The target was bacterial hydroxymethylpyrimidine kinase.

Target sequence: METTPTLTDAPEVPVVLAIAGHDPSGGAGIHADIEAIVSQGVHPATAITALTVQDTVNVHGFVPSDPKLVIDQSLAVLKDMPVGAIKIGMLGTVELVEAVASVLARYPDIPVVLDPVLVAGGGGSLAENAVAAAIVEHLFPRATIVTPNAHEARVLAPDATDRDQRGQMLSALGAEYVLLKGGDEPGEKVENWLYGVEPPRRFVYERLAGQFHGSGCTLSSAIAGLIAQGSDPVNAVHEGLEYTHQTLMHAAAIGRGQLIPHRLFWADDEGGTDMNDEPPGSSRVH

Starting minibinder sequence: MSYAIRYRLFIGWLRYYLKAFLKVDAEEAEDDDDDDDDEEASEKIFASRFERFLKRVLRTAYYRFGLDLDEDEIARLMSDIIAEM

A model of the two together, with the target as the first chain:
């Protein structure tokens, strides 16, 4: 070897393409995706599927993007950059599900982290079911990891009678791994279950006081960033859960409603070295 | 941004992600302890995972923090952090 390895040349930076909605509060959606991906040392590229009207208390509506625009934005990034993983968040409409599926078909080797968000565009439960059916039909067979919460899992696999059967049924829909999140269940512990390995893996965290805005987006985008760094899916899920839990422990009351995770906690002077890691109180200084 | 500030931010980043890497590695190894595993095979798995982690650290230092650090310098920083744990 005639050259000494050095880091004076710019190394190739891994990229995640996040295809998801915009949340003007900055708590969830593309904002959460960008911050979580950057935290993994990865470059975030984005294609915005919807512009929402929401704050830390409620979602008041949204306007879906033109499916052709989302396709064109996604393909422009994919042709230009070394995308190592695609994270899919809110899609909002059947047409956007199909549009994203068409993009994935052109890049079959890129790992996909699917957060199966079921917020539908103003059509009630019938429209939500149509989006869910489209996600199952077009996106599950392509997904590396699907990350449903308990509510989403019940909609996506309604015939299951318990959590284990539901996880197995979701896995049978085609995804390599299913991370069944427990944050929306009651109890003192949050149980997250990973299917696609035998036996299924269990990850347990203390339930933190308060309600958090954007923890699902934080988690799925962190996982995508870790996959783009070369992590295997099981370790990416485990480290993603550890990262997400830390963002919640450092969360802040910025608005009047849900707490916003502090996704850049590692950049504080204390760098996560606070001897007391208890969740932030209402008196925290902004 | 001055070099000193970028270096401090990188140390904060590295302290968290090194701790996270070690915690996840240890907990995944414990889940495999019921097997009568070859100790040499376990060491090879860790070494492979650590090599990937080190590459991530080098890329992140250069790209995000503008720090042109080599593997020996990163290894010394990691050793210092581990000694403080």

All structures and changes in binding were computed by a model rather than measured.

In trial 1, the Y16D/V24F variant was predicted to be a far weaker binder than the template, the best design so far. Binder Tyr16 had packed against target Tyr243, Gln246 and Phe265 and hydrogen-bonded to the Tyr243 backbone, while binder Val24 lay against target His238 and Glu239. The variant could not be placed reliably, perhaps because a short, charged aspartate suits the aromatic patch poorly or phenylalanine is too bulky at position 24.

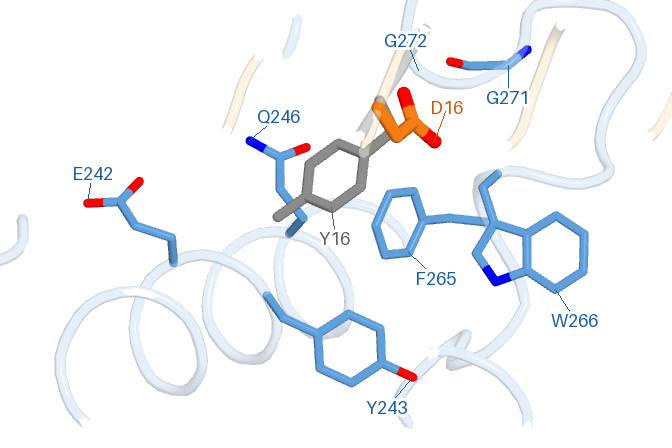
Y16D overlaid on the template's pose, with the old side chain gray, the new one orange, and target residues including Tyr243, Gln246 and Phe265 blue. The close-ups each come from a single predicted structure, whose polar contacts are dashed; a bond that most other predictions lack is treated as absent in the text.

In the modelled complex of trial 2, L9E/K23I/R59S bound far less favorably than the template. Binder Ile23 lost the lysine's salt bridge to target Glu242, and Glu9 lost the leucine's packing against target Ala267. Binder Ser59 exchanged contacts with target Pro11, Pro14 and Gln229 for a hydrogen bond to the Glu12 backbone. The missing salt bridge was one plausible cause.

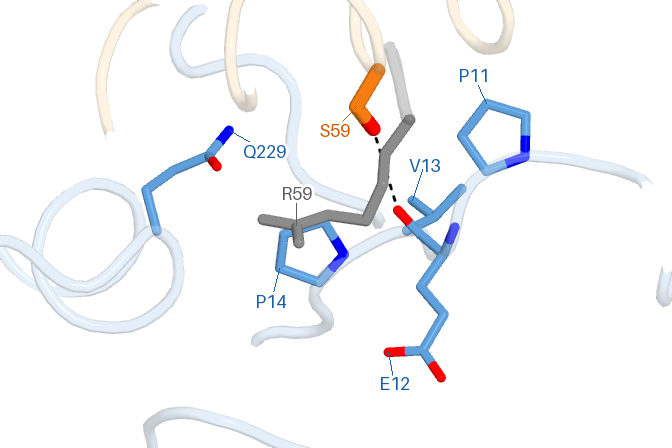
R59S beside target Pro11, Glu12, Pro14 and Gln229.

L58R and D68N, in trial 3, left predicted binding about the same. Binder position 58 made no lasting contact with either side chain, and Asp68 had only grazed target Leu7, so there was apparently little to lose.

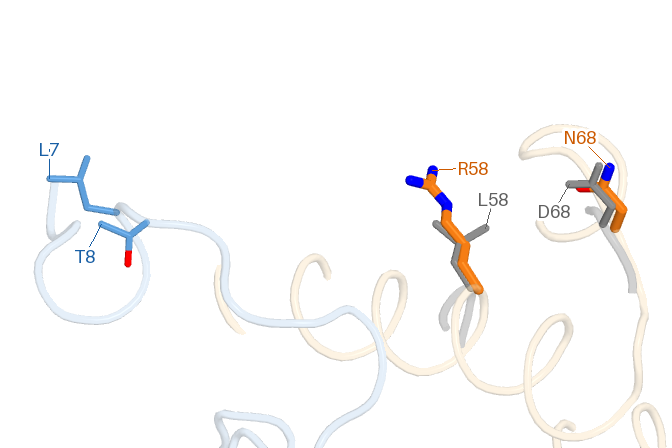
L58R and D68N near target Leu7 and Thr8.

Predicted engagement of the target fell sharply with R8E/L9F/R56E in trial 4, and no reliable complex emerged. Binder Arg56 had hydrogen-bonded to target Gln40, packed against Gln229 and paired with Glu239, while binder Arg8 lay near target Asp269. Both charge reversals probably set acid against acid.

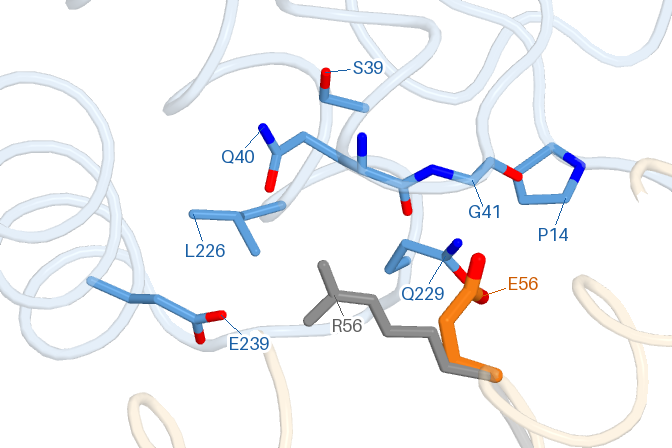
R56E overlaid on the template's pose, near target Gln40, Gln229 and Glu239.

The L9A/E27M/D68S variant of trial 5 was a weaker predicted binder than the template. Binder Met27 still lay against target His238 but lacked the glutamate's hydrogen bond. Ala9 no longer packed against target Ala267, and Ser68 made no lasting contact. Either the lost bond or the reduced packing could have contributed.

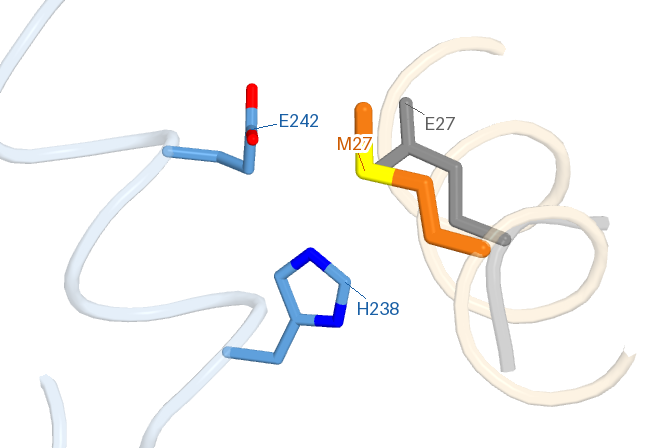
E27M beside target His238 and Glu242.

In trial 6, G12W/Y16F was modelled to bind far less favorably. Binder Phe16 kept the tyrosine's packing but, lacking a hydroxyl, lost its hydrogen bond to the target Tyr243 backbone. Binder Trp12 reached target Ala267, Asp269 and Glu270, while Arg56 lost its bond to the target Gln40 backbone. The hydroxyl may have mattered, or the large indole may have suited that acidic stretch poorly.

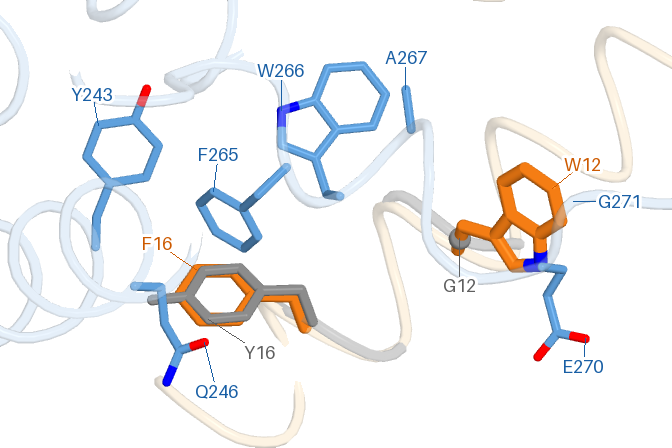
Y16F and G12W among target Tyr243, Phe265, Ala267 and Glu270.

The trial 7 mutations, L9D, E27Q and D31E, made little difference to computed binding. Binder Gln27 preserved the hydrogen bond to target His238, and Glu31 preserved the salt bridge to target Arg201. Binder Asp9 only brushed target Trp266 and Ala267, suggesting that the leucine's packing was dispensable here.

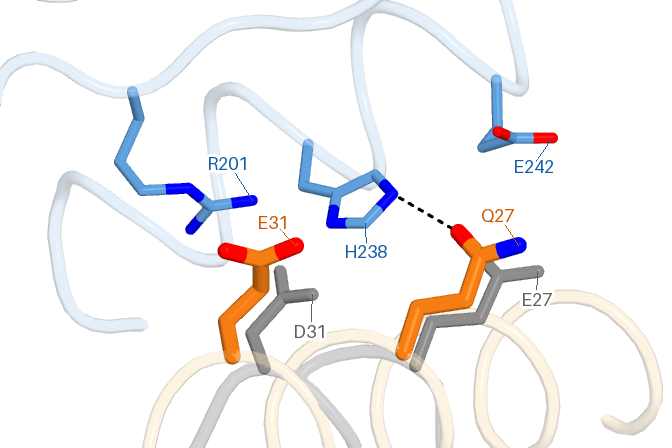
E27Q and D31E with target Arg201, His238 and Glu242.

Modelled engagement persisted essentially unchanged with D36G/A41E/V57A in trial 8. These positions, in the binder's connecting loop and second helix, had no stable target contact before or after mutation.

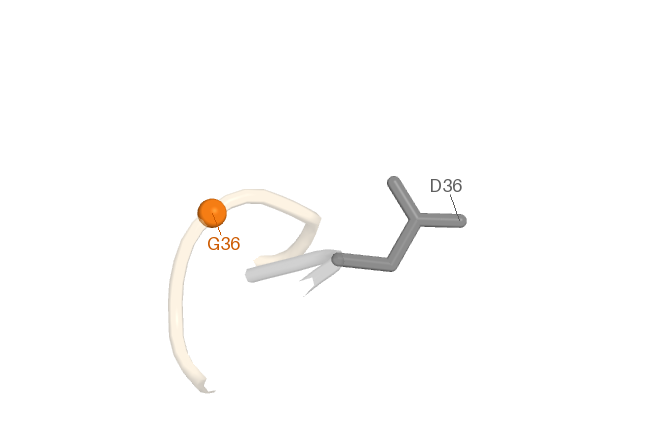
D36G, with no target residue near enough to be drawn.

Set against the template, Y16M/E28L in trial 9 was predicted to be a far weaker binder. Binder Met16 packed against target Tyr243, Phe265 and Trp266 without the backbone hydrogen bond. Leu28 lost the glutamate's links to target Arg201 and His238, and binder Tyr17 lost its hydrogen bonds to target Ser39 and Gln40. Hydrophobic packing apparently did not offset these combined polar losses.

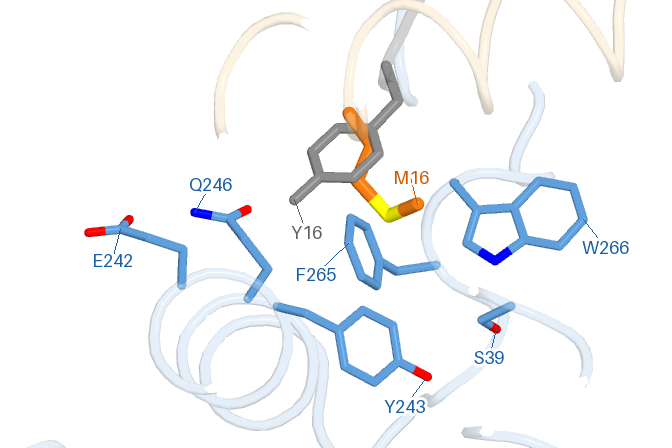
Y16M beside target Tyr243, Phe265 and Trp266.

In the computed complex of trial 10, W13V/R59S bound less favorably. Binder Val13 still touched target Trp266 but could not reproduce the indole's hydrogen bond to the target Ser39 backbone. Ser59 again traded the arginine's contacts for a bond to the target Glu12 backbone. Binder Tyr16 and Tyr17 also lost contacts, so the cost may have been spread across several positions.

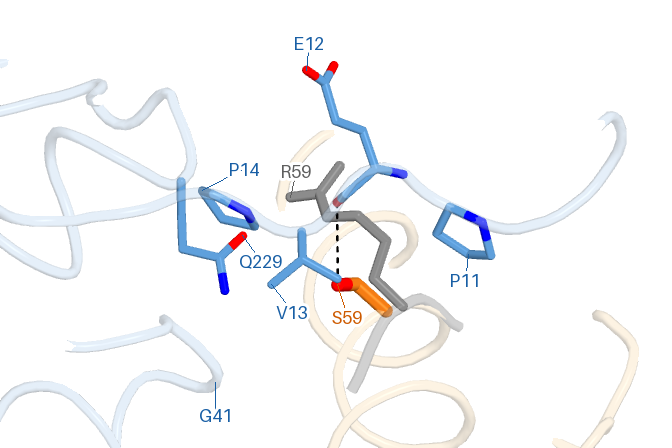
R59S near target Glu12, Pro14 and Gln229.

K19I and V24F, in trial 11, made predicted binding far worse. Binder position 19 had no persistent contact in either form. Phe24 packed against target Asn235 and His238 instead of His238 and Glu239, and neighboring binder residues Lys23, Glu27 and Glu28 each lost a contact. The larger ring probably disturbed the seating of the first helix.

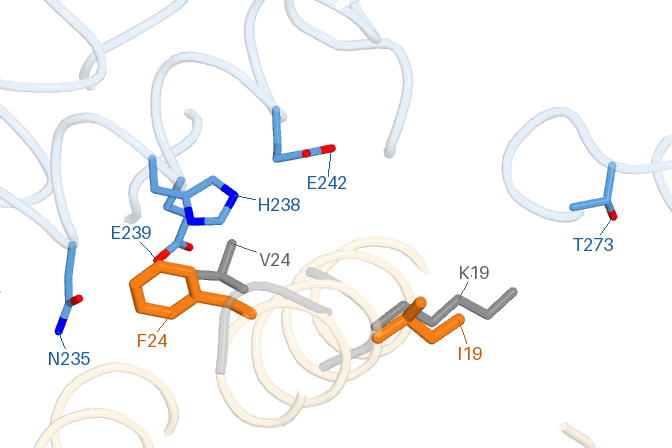
V24F and K19I with target Asn235, His238, Glu239 and Glu242.

With G12K/D35N in trial 12, predicted engagement intensified. Binder Gly12 had scarcely reached target Trp266, whereas Lys12 packed against target Ala267, hydrogen-bonded to its backbone and formed a salt bridge with Asp269. Binder position 35 still made no lasting contact, so a flexible, positive side chain meeting an acidic target loop was the likelier explanation. Both mutations were carried into the new template.

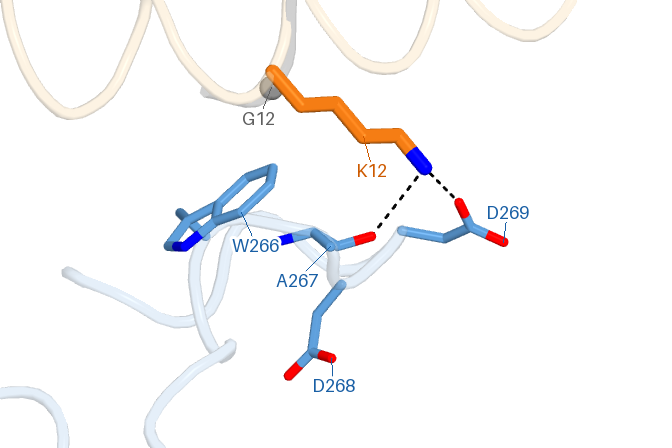
G12K beside target Trp266, Ala267, Asp268 and Asp269.

The E28I/R52F/R59E variant of trial 13 was predicted to be roughly equivalent to this template. Binder Ile28 gave up the salt bridge to target Arg201 and the hydrogen bond to His238, and Glu59 lost contact with target Pro14 and Gln229. In possible compensation, binder Phe52 spread across target Leu226, Gln229, Gly230 and Ser231, and binder Arg49 paired with target Glu239.

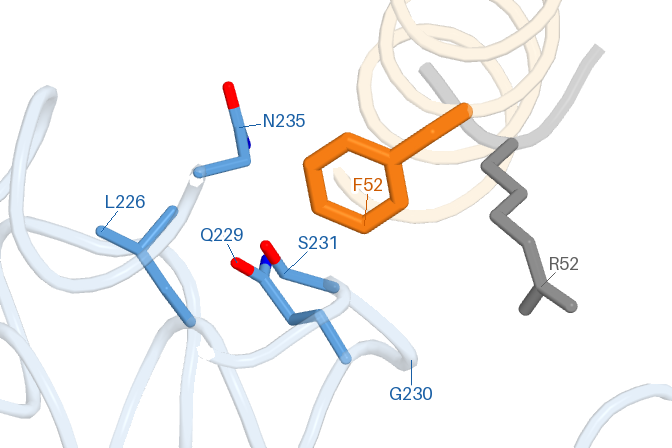
R52F beside target Leu226, Gln229, Gly230 and Ser231.

In trial 14, S2T/L58R was modelled to bind about as favorably as the template. Binder Thr2, like the serine, made no stable contact, and Arg58 only skimmed target Thr6, Asp9, Ala10 and Pro11, consistent with both positions being peripheral.

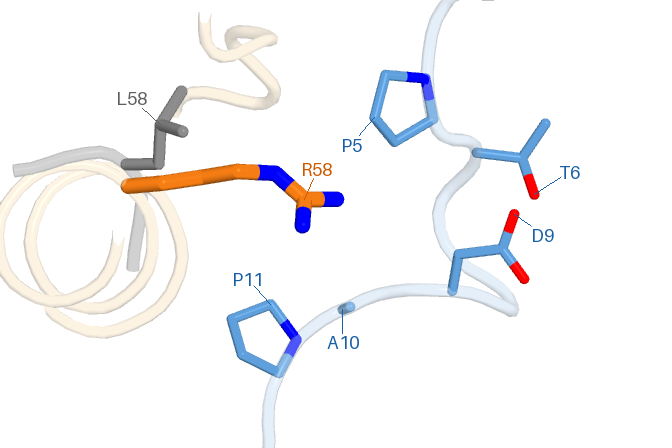
L58R near target Thr6, Asp9, Ala10 and Pro11.

W13L, Y17F and R49Q, in trial 15, left computed binding about the same. Binder Leu13 and Phe17 kept packing against target Trp266 and Gln40, respectively, but both positions lost their hydrogen bonds. Binder Gln49 gained bonds to target Asp232 and Asn235. Either these compensated, or the original bonds contributed little.

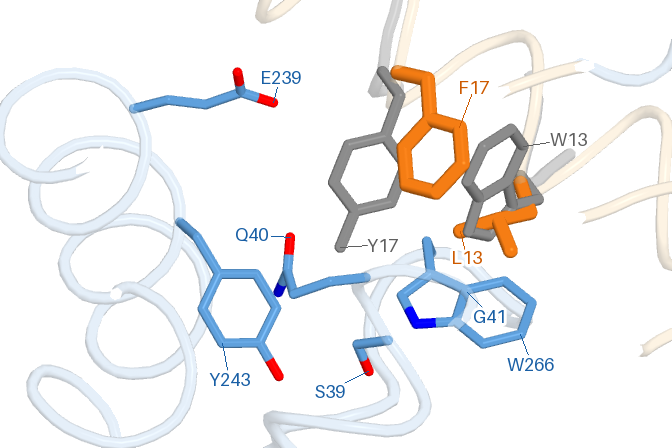
Y17F and W13L with target Ser39, Gln40 and Trp266.

Predicted engagement strengthened with Y17F/D31V/R64L in trial 16. Binder Phe17 shed the tyrosine's hydrogen bonds but extended its packing from target Ser39 and Gln40 to Tyr243 and Trp266. Leu64 added contact with target Val38 while retaining Gly41, and Val31 rested against target Arg201 without the salt bridge. Broader nonpolar contact plausibly outweighed the polar losses, although no mutation was tested alone. All three joined the template.

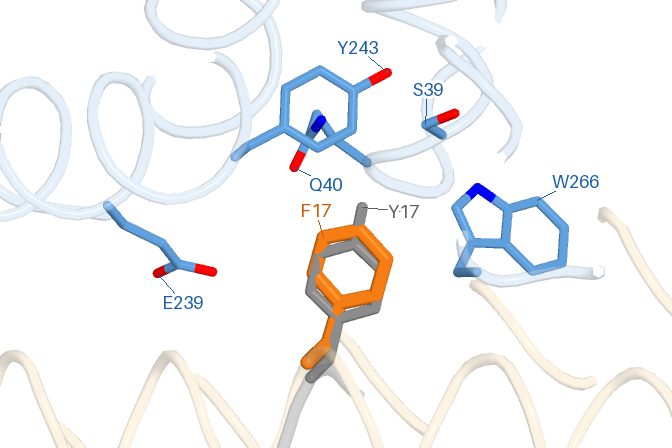
Y17F among target Ser39, Gln40, Tyr243 and Trp266.

In trial 17, L9F/F65L was a weaker predicted binder than the updated template. Binder Phe9 gained packing against target Trp266 and Ala267, but Leu65 lost the phenylalanine's contact with Trp266. Binder Phe17 and Tyr63 also lost packing against target Gln40 and Gly41, respectively. Because the Phe65 contact had disappeared without net cost in trials 13 and 15, its loss alone did not clearly explain the result.

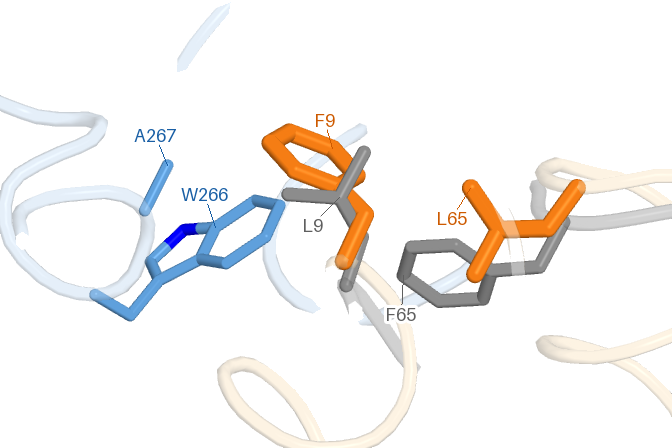
L9F and F65L beside target Trp266 and Ala267.

The best design overall came from trial 16. It carried G12K, Y17F, D31V, D35N and R64L, had a confidently modelled interface and was predicted to bind better than the starting design.

Final sequence: MSYAIRYRLFIKWLRYFLKAFLKVDAEEAEVDDDNDDDEEASEKIFASRFERFLKRVLRTAYYLFGLDLDEDEIARLMSDIIAEM

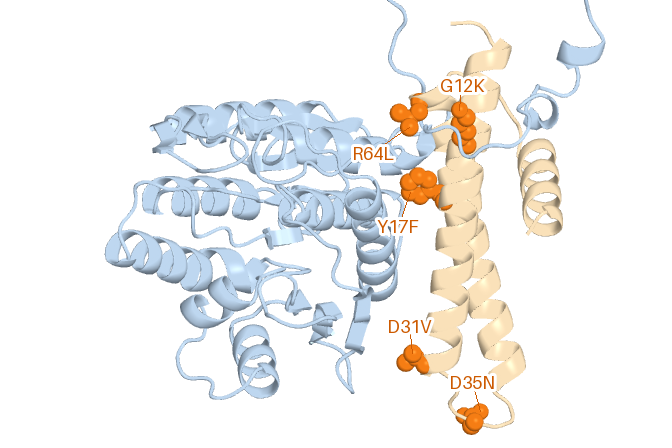
The final complex, with the target pale blue, the binder pale orange and the side chains that differ from the start as orange spheres.

The predictions favored a first binder helix that set aromatic side chains against the target surface formed by Ser39, Tyr243, Phe265 and Trp266. These were binder Trp13, Phe17 and especially Tyr16, whose ring supplied packing and whose hydroxyl reached the target backbone. Around them, the favored pattern was lysine at position 12 for target Asp269, lysine at 23 for target Glu242, a compact valine at 24, and glutamate or glutamine at 27 to hydrogen-bond with target His238. On the second helix, it was Arg56 opposite target Glu239, with nonpolar Leu64 and Phe65 against target Val38 and Trp266.

Since mutations always came in groups, individual preferences remained inferences. The predictions most strongly disfavored variants that replaced binder Tyr16, put a bulky ring at position 24, removed the charge of Lys23 or turned arginines facing target acids into glutamates. Changes confined to positions with little target contact offered no predicted gain.